# Antibody Fv substitutions against a DUF1508 protein

The starting antibody covered a helix on the target, a DUF1508 domain-containing protein from unclassified Candidatus Gracilibacteria, along with a neighbouring strand and part of the C-terminal tail. This surface mixed basic side chains with exposed aromatics.

Target sequence: MYKFRVSLSESKYYYFVLFSETGKVVLNSALYRTLQAVRKAMVSVKYNSSDDLKFEKIESNEKYFFTLKAGNDQIIGTSENYDSLKEVEEAIEGFKTNVGNSEVEENFSDKGWFCK

Starting Fv: VH: EVQLQQSGPELVQPGASVKISCKTSGYSFTSDYMHWVKQSHGKSLEWIGGIDADNGDTSYKQSFKDKATLTVDKSSSTAYMELNSLTSEDSAVYYCATDTFEYWGQGTLVTVSA VL: DILLTQSPAILSVSPGERVSFSCRASQSVIVFLHWFQQRINGSPRLLIEYASSLASGIPSRFSGSGSGTDFTLTINSVESEDIADYYCQQDYDDVYTFGSGTKLEIK

Predicted starting complex, target first:
């Protein structure tokens, strides 16, 4: 099962990282100022992952990665770097297959958002 | 526990201004984005605007841009809304609410007398 | 602006009955639609997030469904404590529109 992990940076930006069932990073989100915005972004990831046109495969400096876009063409998140286009294509297919059943963990509520 | 405690009711004359406070506790205020919402008697809720409690950046519904001013005081974990040039149409209950609308203040009744 | 139209304005039901509240958006909000309860003299209380997710501490008799433009809040077996006004709200855009509301009365 894929898992989103939501964090709040020391600079007060919210972001998520999407992990595969083996713990590998699949997608790194953009930065958001509000918890509402990063939560909407996770919903947008699931919504847009069924549309091949929302994925863009990119080569830069002999590294390969993909981005995922929302309906307004803003980038929701960016993958890690891979060594080949084939690996990017495999990562996209794994993403599309698994993201629908992902869990969400909000990592900031233990230390920064709520005191216990 | 998370609490949003608003200042008490206000009875004001037309043309005056009022400043409503929303004091927070039980969470990290500077991690929050505070919303303000108006509810006129017998009517629905209307979003006014919001403020980033860390950097003070604001966003307003267009119809409230010249009516409301949002501020925060980080040292006291308190958000403020000032309403200016009051008319009878501004008579309402005003609420503060956290980023995701999960927690709300108790409301502040503002009555603008004729 | 995105308009949210709730119908009917008033629902009158007997305790234990199933009741449904309708909210229609003037354009698609995907699933960015939320439901609130407001009891007399109370603050709004978040019930349902993202069309169908039950908010923390909300009884399981509440449920939500829908996507796009048509959304439904359902109470499977109404209890006397459910007497309240119910509002939908969208956060698809930066304007945060609330619906007109539906009042629930118990016969």
């Amino acid at each position: 099962m894929y898992k989103f992990r939501v964090s709040l940076s020391e600079s007060k930006y919210y972001y998520f990282v999407l992990f595969s069932e083996t713990g590998k990073v699949v997608l790194n989100s953009a930065l958001y100022r509000t918890l509402q915005a990063v939560r909407k972004a996770m919903v947008s990831v699931k919504y847009n992952s069924s549309d091949d046109l929302k994925f863009e495969k990119i080569e830069s400096n002999e590294k390969y990665f993909f981005t995922l876009k929302a309906g307004n063409d803003q980038i929701i998140g960016t993958s890690e770097n891979y060594d080949s286009l084939k690996e990017v294509e495999e990562a996209i297919e794994g993403f599309k297959t698994n993201v629908g059943n992902s869990e969400v963990e909000e990592n900031f509520s233990d230390k920064g958002w709520f005191c216990k | 526990e998370v609490q949003l405690q608003q200042s008490g009711p206000e009875l004001v004359q037309p043309g005056a201004s009022v400043k409503i406070s929303c004091k927070t506790s039980g969470y990290s205020f500077t991690s929050d984005y505070m919303h303000w919402v108006k509810q006129s008697h017998g009517k629905s809720l209307e979003w006014i605007g919001g403020i980033d409690a860390d950097n003070g950046d604001t966003s307003y519904k267009q119809s409230f841009k010249d009516k409301a001013t949002l501020t925060v005081d980080k040292s006291s974990s308190t958000a403020y809304m000032e309403l200016n040039s009051l008319t009878s149409e501004d008579s309402a209950v005003y609420y503060c609410a956290t980023d995701t609308f999960e927690y709300w203040g108790q409301g502040t009744l503002v009555t603008v007398s004729a | 602006d995105i308009l949210l139209t709730q119908s009917p304005a008033i629902l009158s039901v007997s305790p234990g009955e199933r009741v449904s509240f309708s909210c229609r958006a003037s354009q698609s909000v995907i699933v960015f639609l939320h439901w609130f309860q407001q009891r007399i003299n109370g603050s709004p209380r978040l019930l349902i997030e993202y069309a169908s997710s039950l908010a923390s501490g909300i009884p399981s008799r509440f449920s939500g469904s829908g996507s796009g433009t048509d959304f439904t809040l359902t109470i499977n077996s109404v209890e006397s404590e459910d007497i309240a006004d119910y509002y939908c709200q969208q956060d698809y855009d930066d304007v945060y529109t609330f619906g007109s509301g539906t009042k629930l009365e118990i016969k």

HC and LC mark the antibody's heavy and light chains, and residues without a prefix belong to the target. Numbering runs sequentially along each chain rather than following an antibody scheme. All structures and binding outcomes here are predictions, with no measurements behind them. Each mutant was made from, and compared with, the best design so far.

## 1. HC T100S

HC T100S scored below the starting design in the prediction. In CDR-H3, HC Thr100 had rested against Leu35, Gln36 and Arg39 on the helix, whereas serine only grazed Gln36. The missing methyl group probably mattered for that fit. The pose also moved, breaking the salt bridge from LC Glu49 to Arg39.

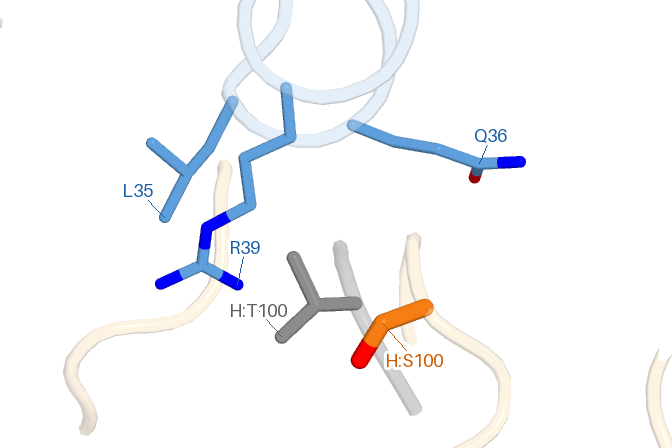
HC T100S beside Leu35, Gln36 and Arg39, with the old side chain gray, the new one orange and target residues blue. Only one of the repeated predictions is pictured each time, with dashes for its possible hydrogen bonds; some don't hold up in repeat predictions, and the text doesn't count them.

## 2. HC S31K/HC H35T/LC E49W

HC S31K/HC H35T/LC E49W came out behind in the prediction. HC Lys31 kept the backbone hydrogen bond to Tyr14, and HC Thr35 gave up a marginal contact with Gln36. LC Trp49 could not form glutamate's salt bridge to Arg39, although HC Glu102 took it over. The antibody shifted and lost contacts with Trp113 and Phe114.

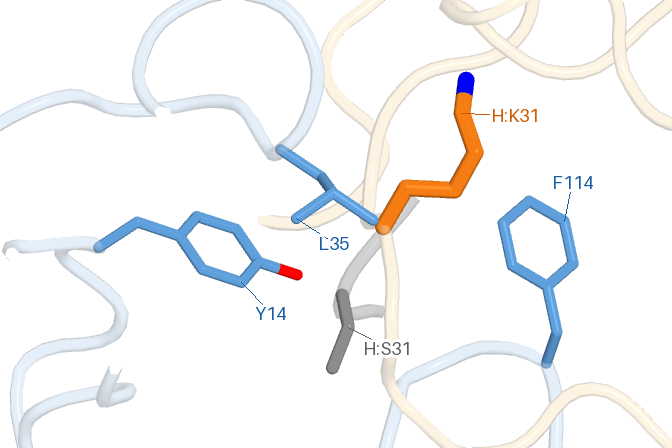
HC S31K near Tyr14, Leu35 and Phe114, with the old binder laid onto the new pose.

## 3. HC F101D

With HC F101D, computed binding went down. The CDR-H3 phenylalanine had hardly reached Gln36, and aspartate added a salt bridge to Arg39. However, CDR-H1 lost its hydrogen bonds to Lys12 and Tyr14, which may have outweighed the new charge pair.

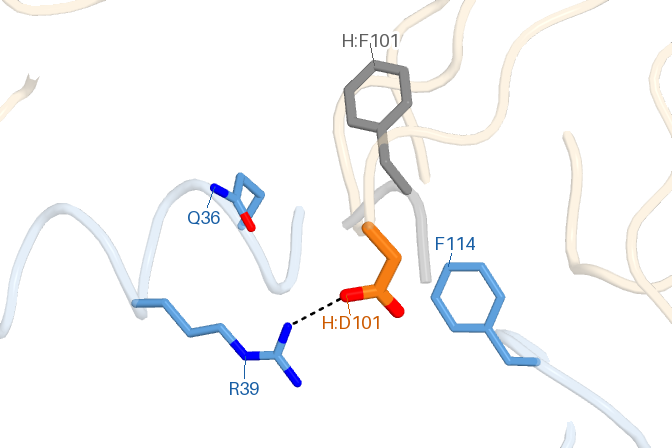
HC F101D with Gln36, Arg39 and Phe114.

## 4. HC D52N

HC D52N was predicted to be severely damaging. HC Asp52 in CDR-H2 had formed a salt bridge with Arg33, and the mutant could not be placed reliably on the target. Asparagine is similar in size but neutral, so the charge was probably important.

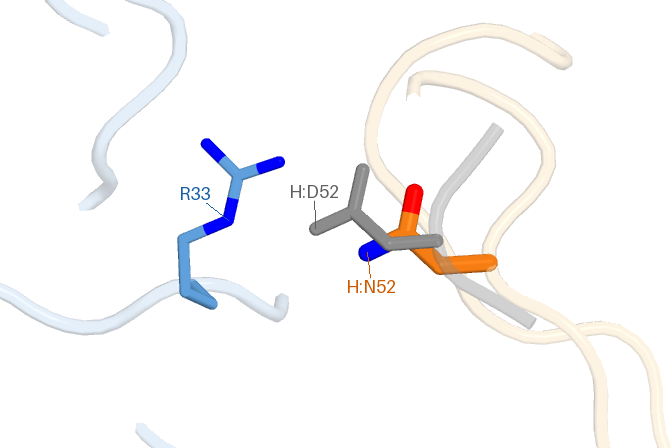
HC D52N and Arg33.

## 5. HC D52E/HC T100L

HC D52E/HC T100L scored far below the starting design in the prediction. HC Glu52 still paired with Arg33, and HC Leu100 still lay against Leu35, Gln36 and Arg39. The larger side chains may have displaced the antibody, which moved and lost the backbone hydrogen bond from HC Ser28 to Trp113.

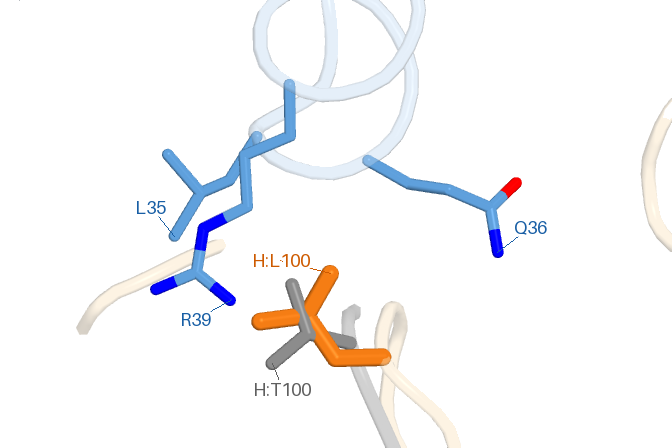
HC T100L against Leu35, Gln36 and Arg39.

## 6. HC T30I/HC D99V

Computed binding fell steeply with HC T30I/HC D99V, and no dependable pose emerged. HC Thr30 had hydrogen-bonded to Lys12, and HC Asp99 to the backbone of Leu35 and Gln36. Aspartate suits the exposed backbone NH groups at the start of a helix. Neither hydrophobic replacement could make such side-chain bonds.

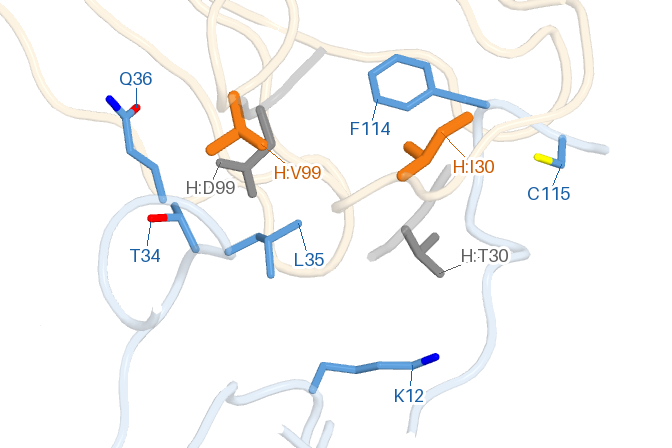
HC D99V and HC T30I with Lys12, Thr34, Leu35 and Gln36.

## 7. HC F29K

HC F29K came out ahead in the prediction and became the best design so far. The CDR-H1 phenylalanine had made no lasting target contact. Lysine formed a salt bridge with Asp110, hydrogen-bonded to the Phe108 backbone and lay along Glu106 and Phe108, while its own backbone bonded to Tyr14. A long, positive side chain appeared to suit this acidic stretch. The pose changed, bringing HC Tyr27 from Trp113 to Asp110 and Lys111.

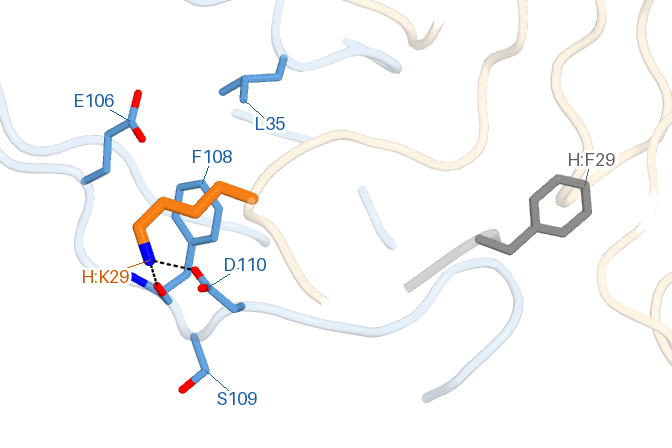
HC F29K near Glu106, Phe108 and Asp110, with the old binder laid onto the new pose.

## 8. LC I30Q/LC Y50W

LC I30Q/LC Y50W was predicted to be advantageous, and both substitutions were carried forward. In CDR-L1, LC Gln30 touched Tyr47 as isoleucine had. In CDR-L2, LC Trp50 gave up tyrosine's hydrogen bond to the Lys40 backbone but extended its coverage from Lys40 and Val43 to Gln36 and Arg39. The broader ring plausibly suited these long side chains, though neither substitution was tested alone.

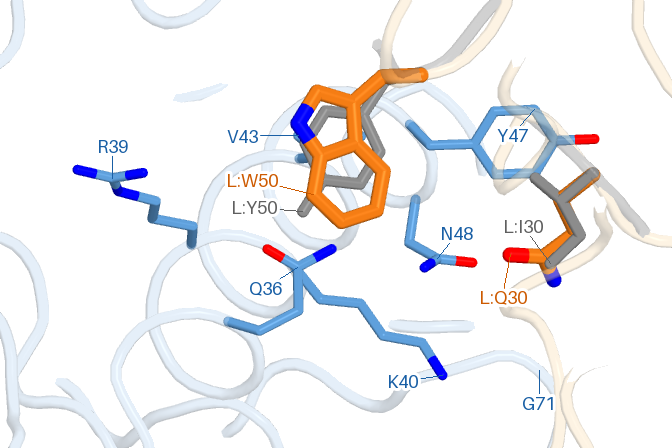
LC Y50W and LC I30Q along Gln36, Arg39, Lys40, Val43 and Tyr47.

## 9. HC D32I/LC Q30M

HC D32I/LC Q30M fell far behind the best design so far in the prediction. HC Asp32 had held the tail through a salt bridge to Lys111 and a hydrogen bond to the Phe114 backbone, but isoleucine made no persistent contact. LC Met30 still met Tyr47, so the HC substitution was the likelier cause.

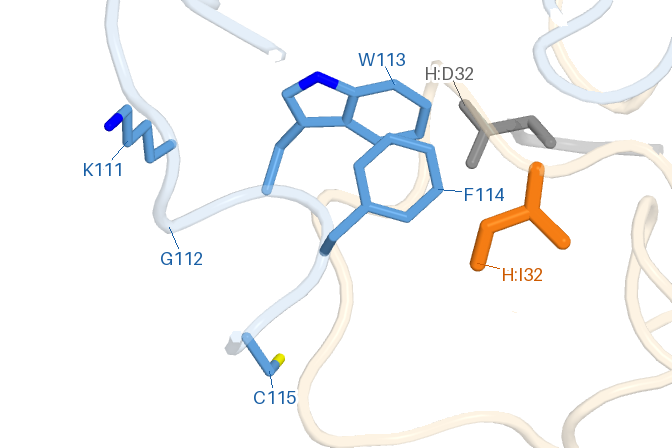
HC D32I beside Lys111, Trp113 and Phe114.

## 10. HC T30V/HC S31V

Computed binding dropped sharply with HC T30V/HC S31V. HC Thr30 had only brushed the target, while HC Ser31 had sat against Tyr14 and Thr34. In a shifted pose both valines met the tail, and HC Tyr27 lost Asp110, Lys111 and Gly112. The new hydrophobic contacts apparently did not compensate for this rearrangement.

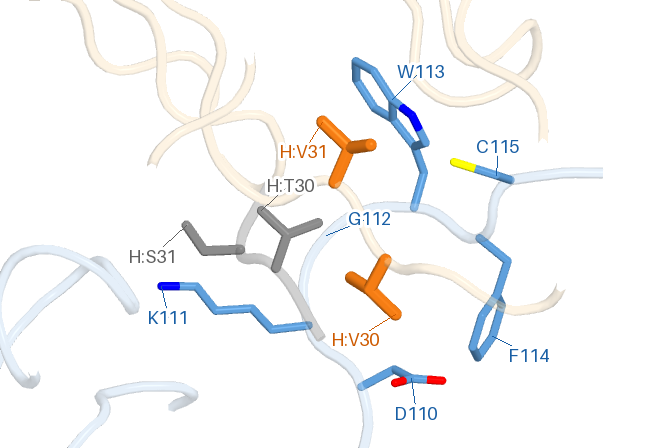
HC S31V and HC T30V near Asp110, Lys111, Trp113 and Phe114, with the old binder laid onto the new pose.

## 11. HC M34F/HC D99L/HC T100S

HC M34F/HC D99L/HC T100S was predicted to be very damaging. HC Phe34 kept methionine's contact with Trp113, but HC Ser100 no longer rested on Gln36. HC Leu99 touched Leu35 and Gln36 without aspartate's bonds to their backbone. Losing those bonds probably contributed, and the antibody shifted.

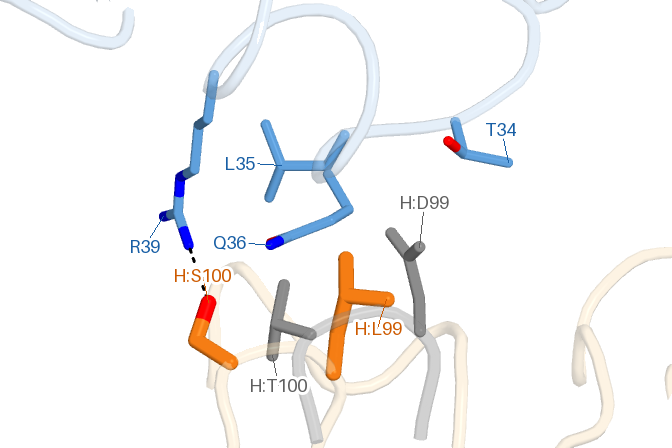
HC D99L and HC T100S at Thr34, Leu35, Gln36 and Arg39.

## 12. HC S28A/HC N55T/HC D99V

In the prediction, HC S28A/HC N55T/HC D99V scored far below the best design so far. HC Ala28 lacked the backbone hydrogen bond that serine had made with Lys111, and HC Thr55 stayed as peripheral to Arg33 as asparagine. HC Val99 touched only Thr34, again leaving the start of the helix without aspartate's hydrogen bonds.

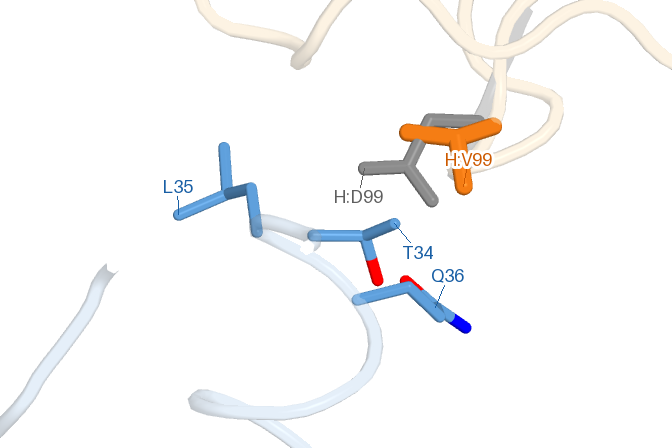
HC D99V beside Thr34, Leu35 and Gln36.

## 13. HC D32T/LC F32Y

With HC D32T/LC F32Y, computed binding went down a long way. HC Thr32 merely skimmed Trp113, losing aspartate's bonds to Lys111 and Phe114, which suggested that a small polar group could not replace the charge. LC Tyr32 kept Lys40 and Val43 but lost Ser44, and may have shared in the decline.

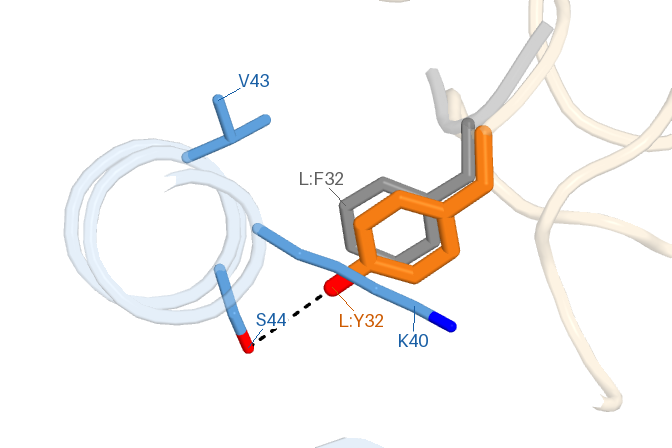
LC F32Y against Lys40, Val43 and Ser44.

## 14. HC Y27D/HC D32W/LC Q30I

HC Y27D/HC D32W/LC Q30I came out behind in the prediction. HC Asp27 retained little of tyrosine's contact with Asp110, Lys111 and Gly112. HC Trp32 lay against Lys12 and Trp113, perhaps partly offsetting the lost salt bridge to Lys111. LC Ile30 still touched Tyr47.

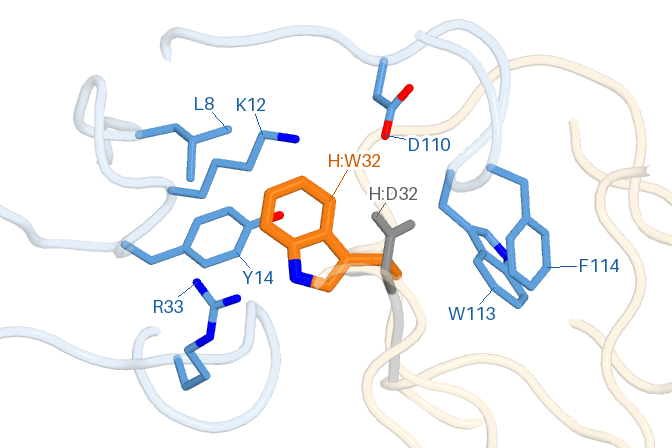
HC D32W with Lys12, Tyr14, Trp113 and Phe114.

## 15. LC V31A/LC F32I/LC Y92D

LC V31A/LC F32I/LC Y92D raised computed binding and became the best design so far. All three positions lost contacts: LC Ala31 eased off Tyr47, LC Ile32 kept only Lys40, and LC Asp92 lacked the earlier backbone hydrogen bond to Lys40. Meanwhile, LC Gln30 gained hydrogen bonds to Ser44 and Asn48. Smaller neighbours may have let the glutamine settle against the helix.

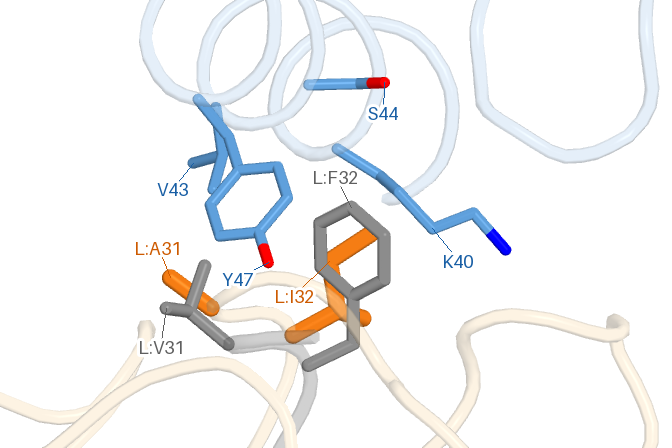
LC F32I and LC V31A along Lys40, Val43, Ser44 and Tyr47.

## 16. LC D92N

LC D92N was predicted to be tolerated, with essentially no change, and was not carried forward. The CDR-L3 aspartate had scarcely reached Lys40, and asparagine made no stable contact, so the charge seemed to matter little here.

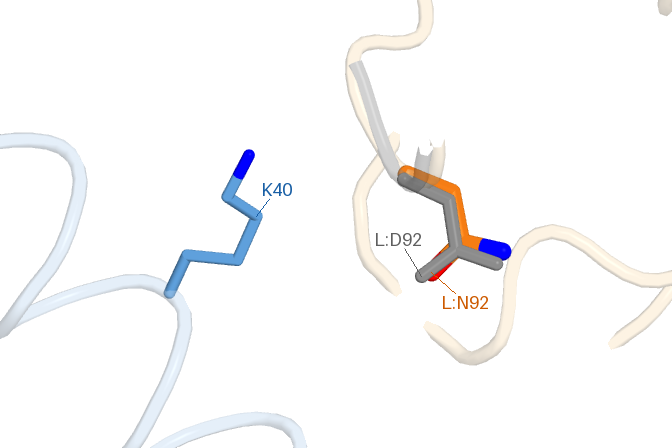
LC D92N and Lys40.

## 17. LC I32H/LC D94N

LC I32H/LC D94N lowered computed binding. LC His32 kept the Lys40 contact, hydrogen-bonded to its backbone and reached Val43. In CDR-L3, however, LC Asn94 lost aspartate's salt bridge to Lys40, which may have cost more than histidine added.

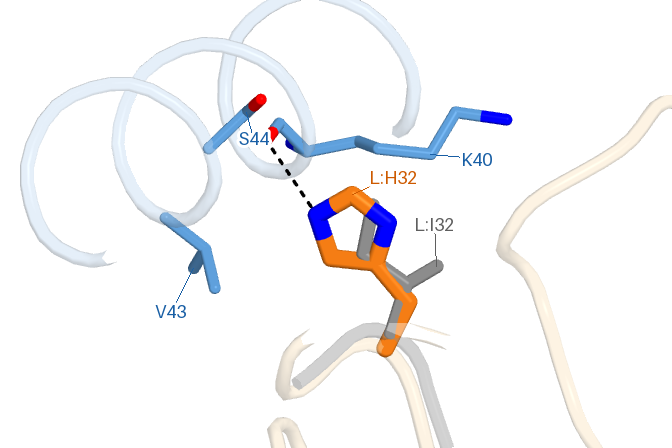
LC I32H beside Lys40, Val43 and Ser44.

## 18. HC T100Q

HC T100Q scored below the best design so far in the prediction. In this background, threonine and glutamine both touched Leu35, Gln36 and Arg39 only lightly, so local contacts did not explain the result. Farther away, HC Asp32 lost its salt bridge to Lys111, while LC Asp91 gained one to Lys40.

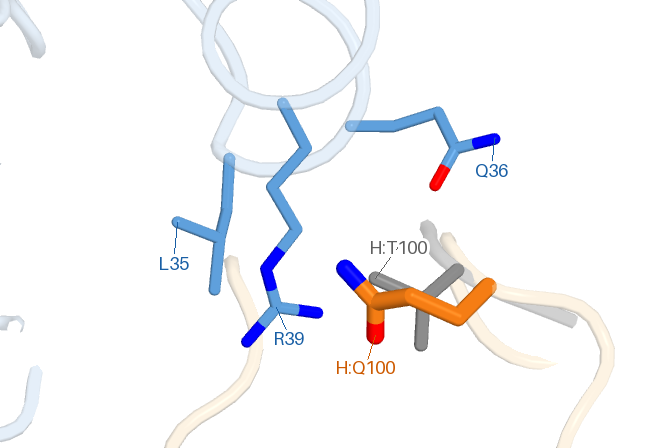
HC T100Q near Leu35, Gln36 and Arg39.

## The final design

Mutant 15 was the best overall, carrying HC F29K and LC I30Q/V31A/F32I/Y50W/Y92D. Its computed binding was far above that of the starting design, and its interface was modelled with confidence.

Final Fv: VH: EVQLQQSGPELVQPGASVKISCKTSGYSKTSDYMHWVKQSHGKSLEWIGGIDADNGDTSYKQSFKDKATLTVDKSSSTAYMELNSLTSEDSAVYYCATDTFEYWGQGTLVTVSA VL: DILLTQSPAILSVSPGERVSFSCRASQSVQAILHWFQQRINGSPRLLIEWASSLASGIPSRFSGSGSGTDFTLTINSVESEDIADYYCQQDDDDVYTFGSGTKLEIK

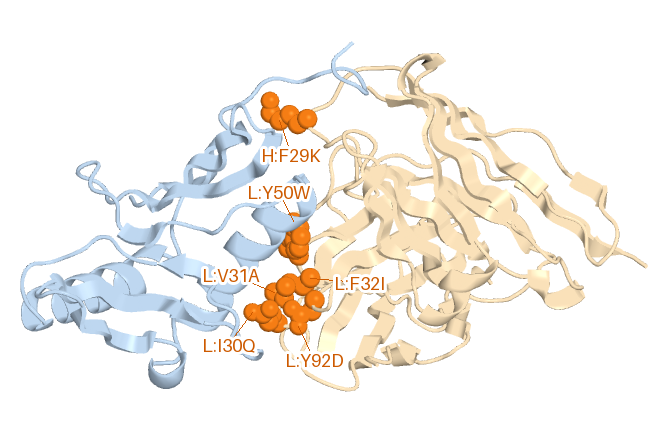
The final complex, with the target pale blue, the binder pale orange and side chains that differ from the start as orange spheres.

## What this target wants from a binder

The predictions favored charges matched to specific partners. HC Lys29 facing Asp110 and HC Asp52 facing Arg33 had the clearest support, each coming from a single substitution. Aspartate was also favored at HC 99 for the helix backbone, HC 32 for Lys111 and LC 94 for Lys40, although those positions only changed alongside others.

Along the helix, the favored combination was a broad aromatic at LC 50 and a glutamine at LC 30 reaching Ser44 and Asn48, with modest side chains at LC 31 and 32. Threonine was preferred to serine or glutamine at HC 100, while LC 92 accepted aspartate or asparagine.

The predictions argued against neutralizing the paired aspartates, making HC 30 and 31 hydrophobic together, or adding a salt bridge at the expense of existing CDR-H1 contacts.